# A nanobody against a Bacteroides DUF4248 protein

The target is a DUF4248 domain-containing protein from Bacteroides, and the sequence used here may represent only one domain of it.

Target sequence: MEEKFKPKSYSKTELSRKYNPHLCDRSAQRTLMKWIEHNKELSEQLICTGFSKMDRLFTPRQVQLIVSFLGEP

The binder is a nanobody of 113 residues, numbered sequentially rather than by an antibody scheme.

Starting sequence: QVQLQESGGGLVQAGGSLRLSCAASGNTSSIGAMGWYRQAPGKEREFVAAIFPNGGTDYADSVKGRFTISRDNAKNTVYLQMNSLKPEDTAVYYCASKGNRYWGQGTQVTVSS

Computed backbone of the complex, before any changes:
Amino acid sequence: MEEKFKPKSYSKTELSRKYNPHLCDRSAQRTLMKWIEHNKELSEQLICTGFSKMDRLFTPRQVQLIVSFLGEP
Amino acid sequence: QVQLQESGGGLVQAGGSLRLSCAASGNTSSIGAMGWYRQAPGKEREFVAAIFPNGGTDYADSVKGRFTISRDNAKNTVYLQMNSLKPEDTAVYYCASKGNRYWGQGTQVTVSS
């Protein structure tokens, strides 16, 4: 049974695990952040929401934005 | 549910090329992003390449410029074109979809020097 993704606040670790559940945490986080950084339009829109690389959490708005570009985890 | 089947692996000499295929079947409307991952003996699984719903792609630094991911939506198939292969590319390659919820069984790629 497929579990539905909920658009809520997620930590970087939590969202990374949903996108890459079979990578270790470090690799999963590095991979998600690279996907974001390499997508120029996504990166620019995230910055407009107040996102910083130092943030440990994604707000629900930021999560919805990530999902719109990368697809649901 | 979605079923993924990899093919195209094999033995190749360094500098050679291989093309891997990942055919998706089942409820393909739920596929999402597709990607390739690999795991060599004694090493952690690592990301290789991804293709996102909007057509965007990304690659691990170690394969950028040598590997190309592409999608044929009519066939529900994702490809990994691997050029300029090196012995360090030797691994089992896995296709995955939608946050790695769906995995294939893997295909062995062996690059001899």

The site combines helical residues of the target, including Tyr19, Lys34, Trp35, His38 and Leu70, with a loop running through Asn20, Pro21, His22 and Leu23. The nanobody meets it with its framework and two of its binding loops, CDR2 and CDR3.

All structures and binding effects described here are computed, not measured. Each design is made from the current lead and compared with it, beginning with the starting sequence.

## Phenylalanine 52 to glutamate

With glutamate at position 52 of CDR2, predicted affinity falls sharply. The binder's Phe52 lies against target Trp35 and Leu70, whereas the variant has no reliable bound model. A charged carboxylate is probably a poor substitute for a ring between these nonpolar side chains.

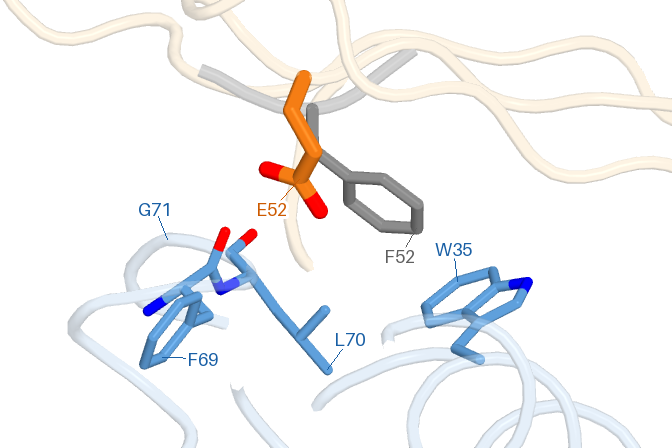
Phenylalanine 52 to glutamate, overlaid on the earlier pose near target Trp35 and Leu70, with the old side chain gray, the new one orange and target residues blue. Dashes in these pictures mark polar contacts in a single prediction; the discussion ignores those that don't recur across predictions.

## Aspartate 58 to tyrosine, lysine 98 to arginine

Tyrosine at 58 in CDR2 and arginine at 98 in CDR3 together reduce predicted binding. In the lead, Asp58 touches target Trp35 and hydrogen-bonds to His38, while Lys98 forms a salt bridge with target Glu2. Arginine preserves the charge and tyrosine adds considerable bulk, but the variant's placement is too uncertain to implicate either.

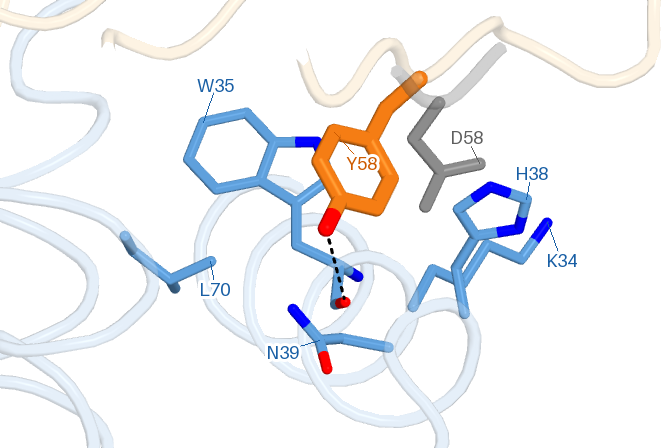
Aspartate 58 to tyrosine, with target Lys34, Trp35 and His38.

## Proline 53 to glutamate, tyrosine 102 to histidine

Computed binding goes far down with glutamate at 53 in CDR2 and histidine at 102 in CDR3. The binder's Pro53 rests on target Leu70 and Gly71, while its Tyr102 has no consistent contact. Losing the compact, nonpolar proline is a plausible cause, although the replacements are not separated and no dependable complex emerges.

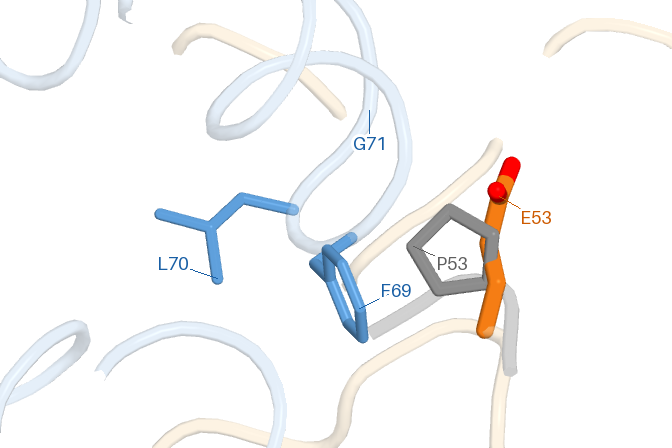
Proline 53 to glutamate, with target Phe69, Leu70 and Gly71.

## Tyrosine 59 to tryptophan, lysine 98 to isoleucine

The design with tryptophan at 59 in CDR2 and isoleucine at 98 is predicted to bind better. Position 98 trades its salt bridge to target Glu2 for packing against Tyr19 and Trp35, aromatic residues that suit a branched hydrocarbon. Binder Trp59 grazes target Lys34, where tyrosine had no steady partner.

Nearby, binder Gly99 gains a backbone-to-backbone hydrogen bond with target Tyr19, while binder Asn100 loses its bonds to Asn20 and His22. The new CDR3 contacts may explain the gain, but credit belongs to the pair, and both are carried forward.

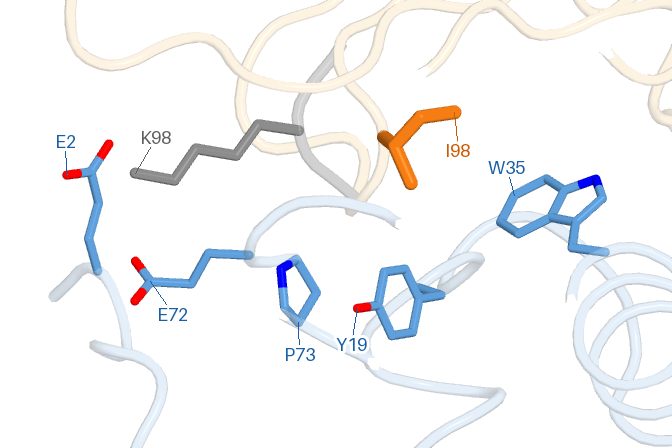
Lysine 98 to isoleucine, with target Glu2, Tyr19 and Trp35.

## Glycine 32 to aspartate, glycine 56 to asparagine

Predicted affinity rises with aspartate at 32 in CDR1 and asparagine at 56 in CDR2. Neither glycine had a steady contact. Now Asp32 brushes target Gly71 and Glu72, and Asn56 just reaches target Asn39. Such light contacts do not explain the improvement, though replacing glycines may steady the loops. This design becomes the current lead.

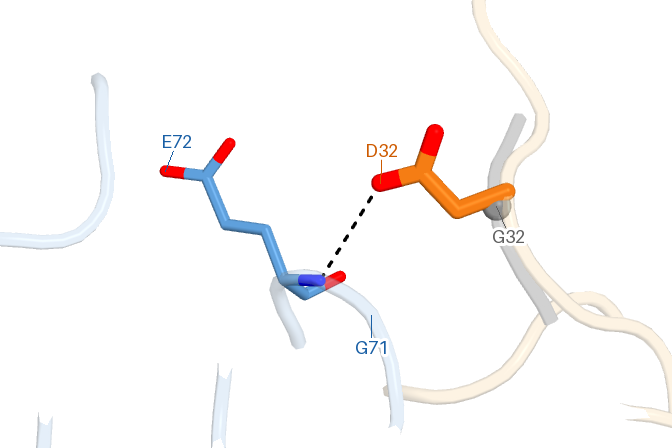
Glycine 32 to aspartate, with target Gly71 and Glu72.

## Aspartate 58 to phenylalanine, glycine 99 to alanine

Phenylalanine at 58 combined with alanine at 99 is predicted to be very harmful, and the bound arrangement becomes uncertain. Phenylalanine cannot supply the aspartate's hydrogen bond to target His38. Alanine adds a methyl group where the CDR3 backbone bonds to target Tyr19. Either could be responsible.

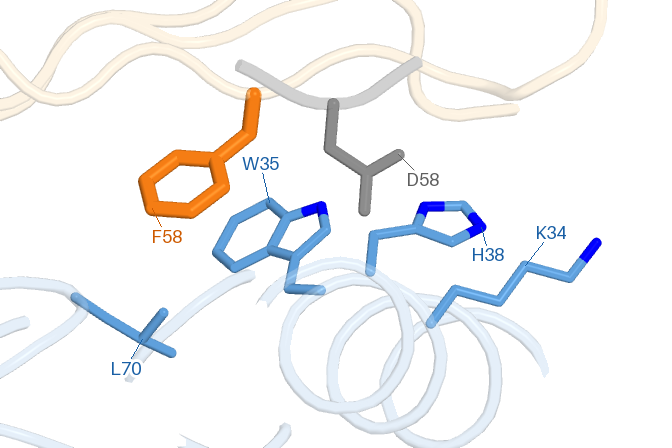
Aspartate 58 to phenylalanine, with target Trp35, His38 and Leu70.

## Phenylalanine 52 to tyrosine, asparagine 100 to leucine

When the binder takes tyrosine at 52 and leucine at 100, predicted binding is greatly reduced. Tyrosine adds a hydroxyl to the ring that meets target Trp35 and Leu70, while leucine replaces the polar CDR3 side chain lying on target Pro21. The hydroxyl may lack room or a partner, but there is no trustworthy pose to check.

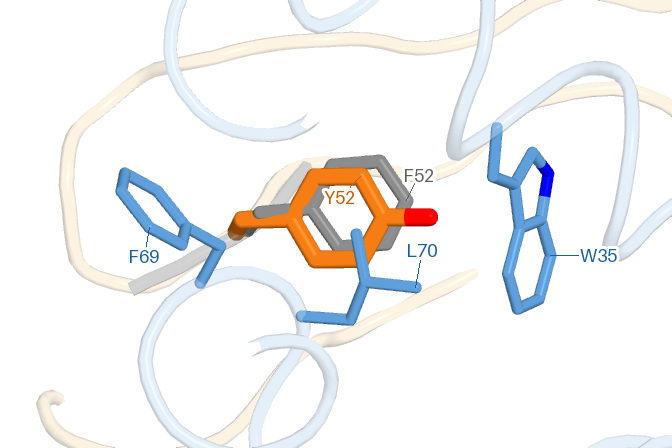
Phenylalanine 52 to tyrosine, overlaid on the earlier pose near target Trp35, Phe69 and Leu70.

## Arginine 101 to aspartate

Aspartate at position 101 of CDR3 sends computed binding steeply down, leaving no convincing complex. In the lead, Arg101 lies against target Glu2, and the target's Glu3 and Glu72 add further negative charge to the area. Reversing the binder's charge here probably turns attraction into repulsion.

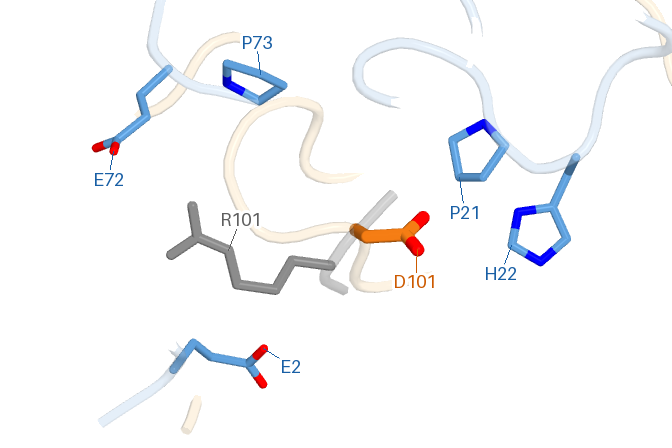
Arginine 101 to aspartate, overlaid on the earlier pose near target Glu2, Glu72 and Pro73.

## Aspartate 32 to asparagine, aspartate 58 to phenylalanine

With asparagine at 32 and phenylalanine at 58, the nanobody is predicted to bind much worse. Asn32 keeps only a faint contact with target Glu72. Phe58 still meets target Trp35 and His38 and now reaches Leu70, but the hydrogen bond to His38 is gone, and binder Pro53 loses its own contact with Leu70. The ring may gain packing at its neighbour's expense, although the replacement at 32 could also contribute.

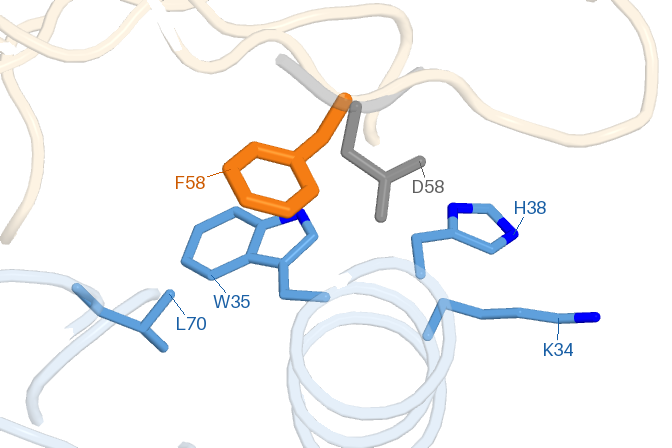
Aspartate 58 to phenylalanine, with target Lys34, Trp35, His38 and Leu70.

## Proline 53 to isoleucine, isoleucine 98 to lysine

Predicted affinity falls for isoleucine at 53 together with a return to lysine at 98. Ile53 touches target Gly71 but misses Leu70. Lys98 keeps the packing on target Tyr19 and Trp35 and adds contact with Leu70, including a hydrogen bond to its backbone. The additions evidently do not compensate, perhaps because proline fits better or because a charge is costly on this nonpolar patch.

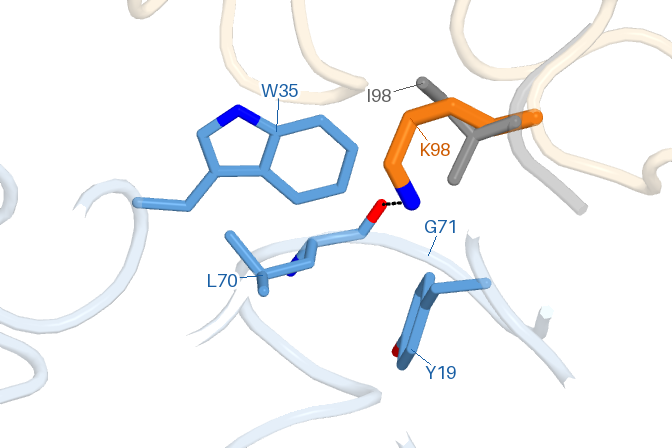
Isoleucine 98 to lysine, with target Tyr19, Trp35 and Leu70.

## Alanine 33 to isoleucine, phenylalanine 52 to tyrosine

Isoleucine at 33 in CDR1 plus tyrosine at 52 brings a large drop in predicted binding. The binder's Ala33 only skims target Leu70, against which its Phe52 also rests. Enlarging both may crowd that spot, though the variant cannot be placed with confidence. Tyrosine 52 has now fared badly with two different partners, which casts suspicion on it without isolating it.

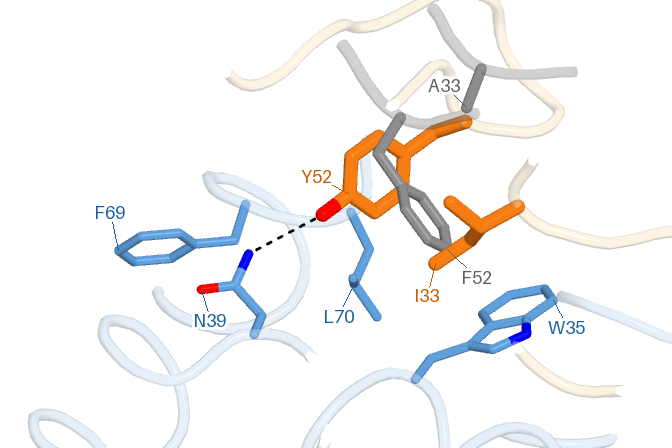
Phenylalanine 52 to tyrosine and alanine 33 to isoleucine, with target Trp35, Phe69 and Leu70.

## Proline 53 to aspartate

Aspartate at 53, introduced alone, is predicted to be harmful. It makes no steady contact where proline covered target Leu70 and Gly71, and framework Trp103 also loses its packing on target His22. Together with the glutamate and isoleucine designs, this suggests that proline's shape or backbone rigidity matters beyond its nonpolar character.

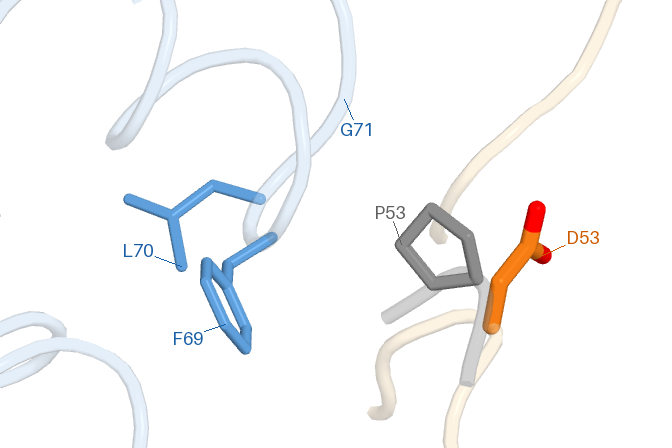
Proline 53 to aspartate, with target Phe69, Leu70 and Gly71.

## Phenylalanine 52 to glycine

Computed binding goes down heavily with glycine at 52, and no reliable pose remains. Glycine has no side chain to set against target Trp35 and Leu70. Because this replacement introduces no charge, it suggests that losing the ring is damaging in itself.

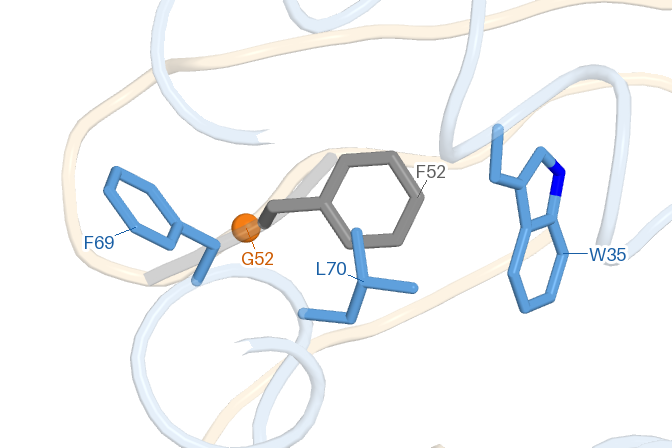
Phenylalanine 52 to glycine, overlaid on the earlier pose near target Trp35 and Leu70.

## Phenylalanine 52 to glycine, isoleucine 98 to leucine

Pairing glycine at 52 with leucine at 98 leaves predicted affinity far below the lead's, again without a credible complex. Leucine preserves the hydrocarbon facing target Tyr19 and Trp35 but moves its branch point. Glycine 52 alone is enough for a large loss, so this design says little about leucine.

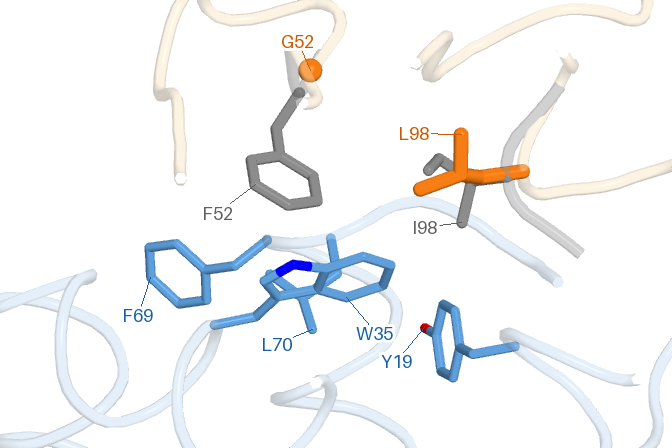
Isoleucine 98 to leucine and phenylalanine 52 to glycine, overlaid on the earlier pose near target Tyr19, Trp35 and Leu70.

## Aspartate 32 to glycine, isoleucine 98 to glycine

With glycine at both 32 and 98, predicted binding is severely reduced and the nanobody's position is uncertain. Asp32 had only marginal contact with target Gly71 and Glu72, whereas Ile98 lay against target Tyr19 and Trp35. Removing that packing is the likelier cause, though both loops may also become more flexible.

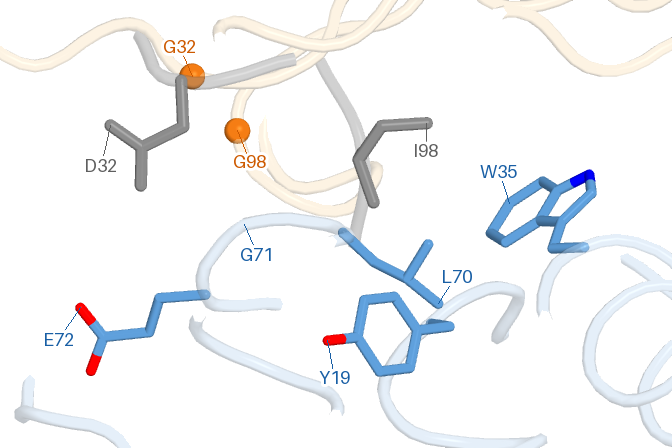
Isoleucine 98 and aspartate 32 to glycine, overlaid on the earlier pose near target Tyr19, Trp35, Gly71 and Glu72.

## Aspartate 58 to serine

Serine at 58, introduced alone, raises predicted affinity greatly. It keeps the aspartate's contacts with target Trp35 and His38, including the hydrogen bond to His38, and adds a bond to the backbone of target Lys34. Its neighbours engage too: binder Asn56 now packs against and hydrogen-bonds to target Asn39, and the backbone of binder Trp59 bonds to His38.

A small, neutral hydroxyl probably lets CDR2 settle closer to the helix, which would also fit the poor showing of designs with aromatic rings here. This design becomes the current lead.

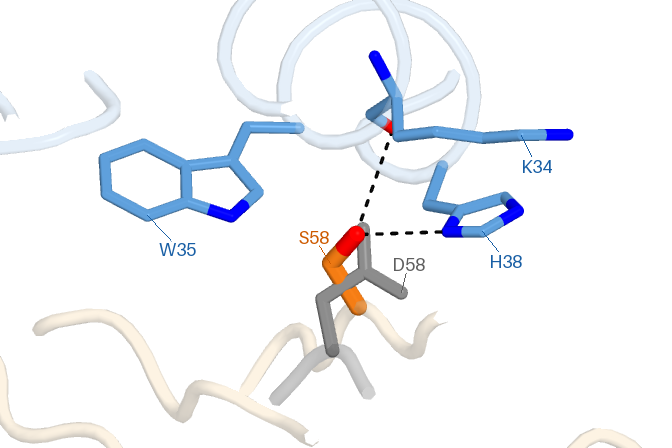
Aspartate 58 to serine, with target Lys34, Trp35 and His38.

## Serine 58 to methionine, glycine 99 to tyrosine

The nanobody with methionine at 58 and tyrosine at 99 is predicted to bind far worse. Methionine lacks the hydroxyl that serine offers target Lys34 and His38, and tyrosine puts a large ring beside the backbone bond to target Tyr19. Both may obstruct a close approach, but no dependable model distinguishes their effects.

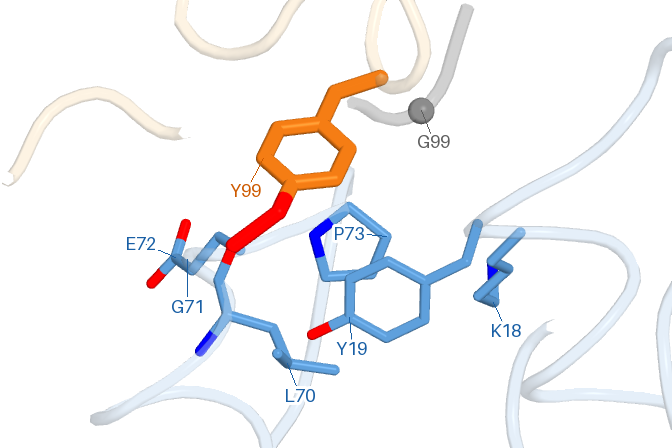
Glycine 99 to tyrosine, with target Lys18, Tyr19 and Leu70.

## Asparagine 100 to aspartate, arginine 101 to lysine

Aspartate at 100 with lysine at 101 makes computed binding go markedly down and leaves the pose in doubt. In this lead, Asn100 rests on target Pro21, and Arg101 only grazes target Pro73. These modest contacts do not explain the loss. An added negative charge near the target's glutamates may be unfavorable, or lysine may be an inadequate substitute for arginine.

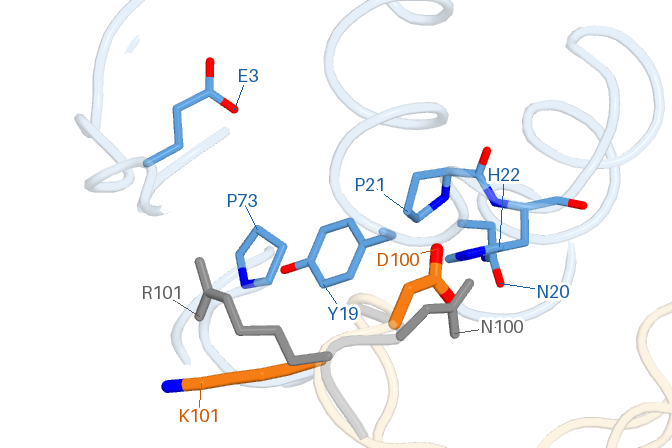
Asparagine 100 to aspartate and arginine 101 to lysine, overlaid on the earlier pose near target Glu3, Pro21 and Pro73.

## The resulting nanobody

The best design overall carries five replacements: glycine 32 to aspartate, glycine 56 to asparagine, aspartate 58 to serine, tyrosine 59 to tryptophan and lysine 98 to isoleucine. It is predicted to bind far better than the starting nanobody, and its interface is modelled with confidence.

Final sequence: QVQLQESGGGLVQAGGSLRLSCAASGNTSSIDAMGWYRQAPGKEREFVAAIFPNGNTSWADSVKGRFTISRDNAKNTVYLQMNSLKPEDTAVYYCASIGNRYWGQGTQVTVSS

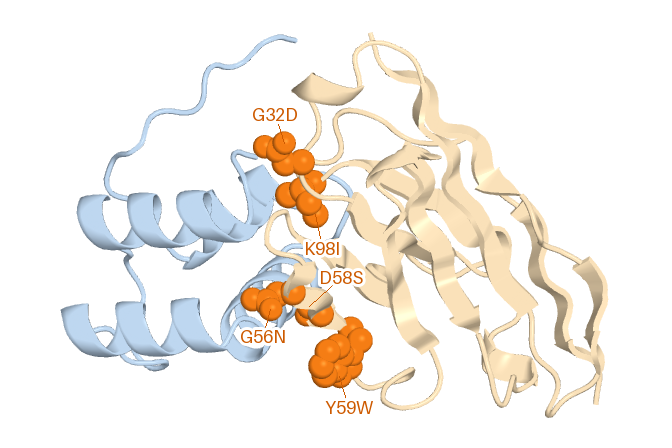
The final complex, with the target pale blue, the binder pale orange and the side chains that differ from the start as orange spheres.

## What this target wants from a binder

The predictions favor nonpolar packing around target Trp35, supplied by binder Phe47, Ala50, Phe52 and Ile98. Phe52 also covers target Leu70 and Ile98 meets target Tyr19. The evidence is strongest for phenylalanine at 52, and proline is preferred at 53.

Beside this patch, they favor small polar side chains. Binder Ser58, the only gain traced to a single replacement, hydrogen-bonds to target Lys34 and His38, supported by binder Asn56 at Asn39 and the Trp59 backbone at His38. Binder Gly99 holds a backbone bond to target Tyr19. Other contacts, never varied here, come from the framework: Tyr37 with target Asn20 and Leu23, Arg45 with Leu23, Asp61 with Lys34 and Trp103 with His22.

The predictions argue against removing the ring at binder position 52 and against acidic residues at 52, 53 or 101. They also discourage bulk at 58 and any side chain at 99, although those replacements were tried only in pairs.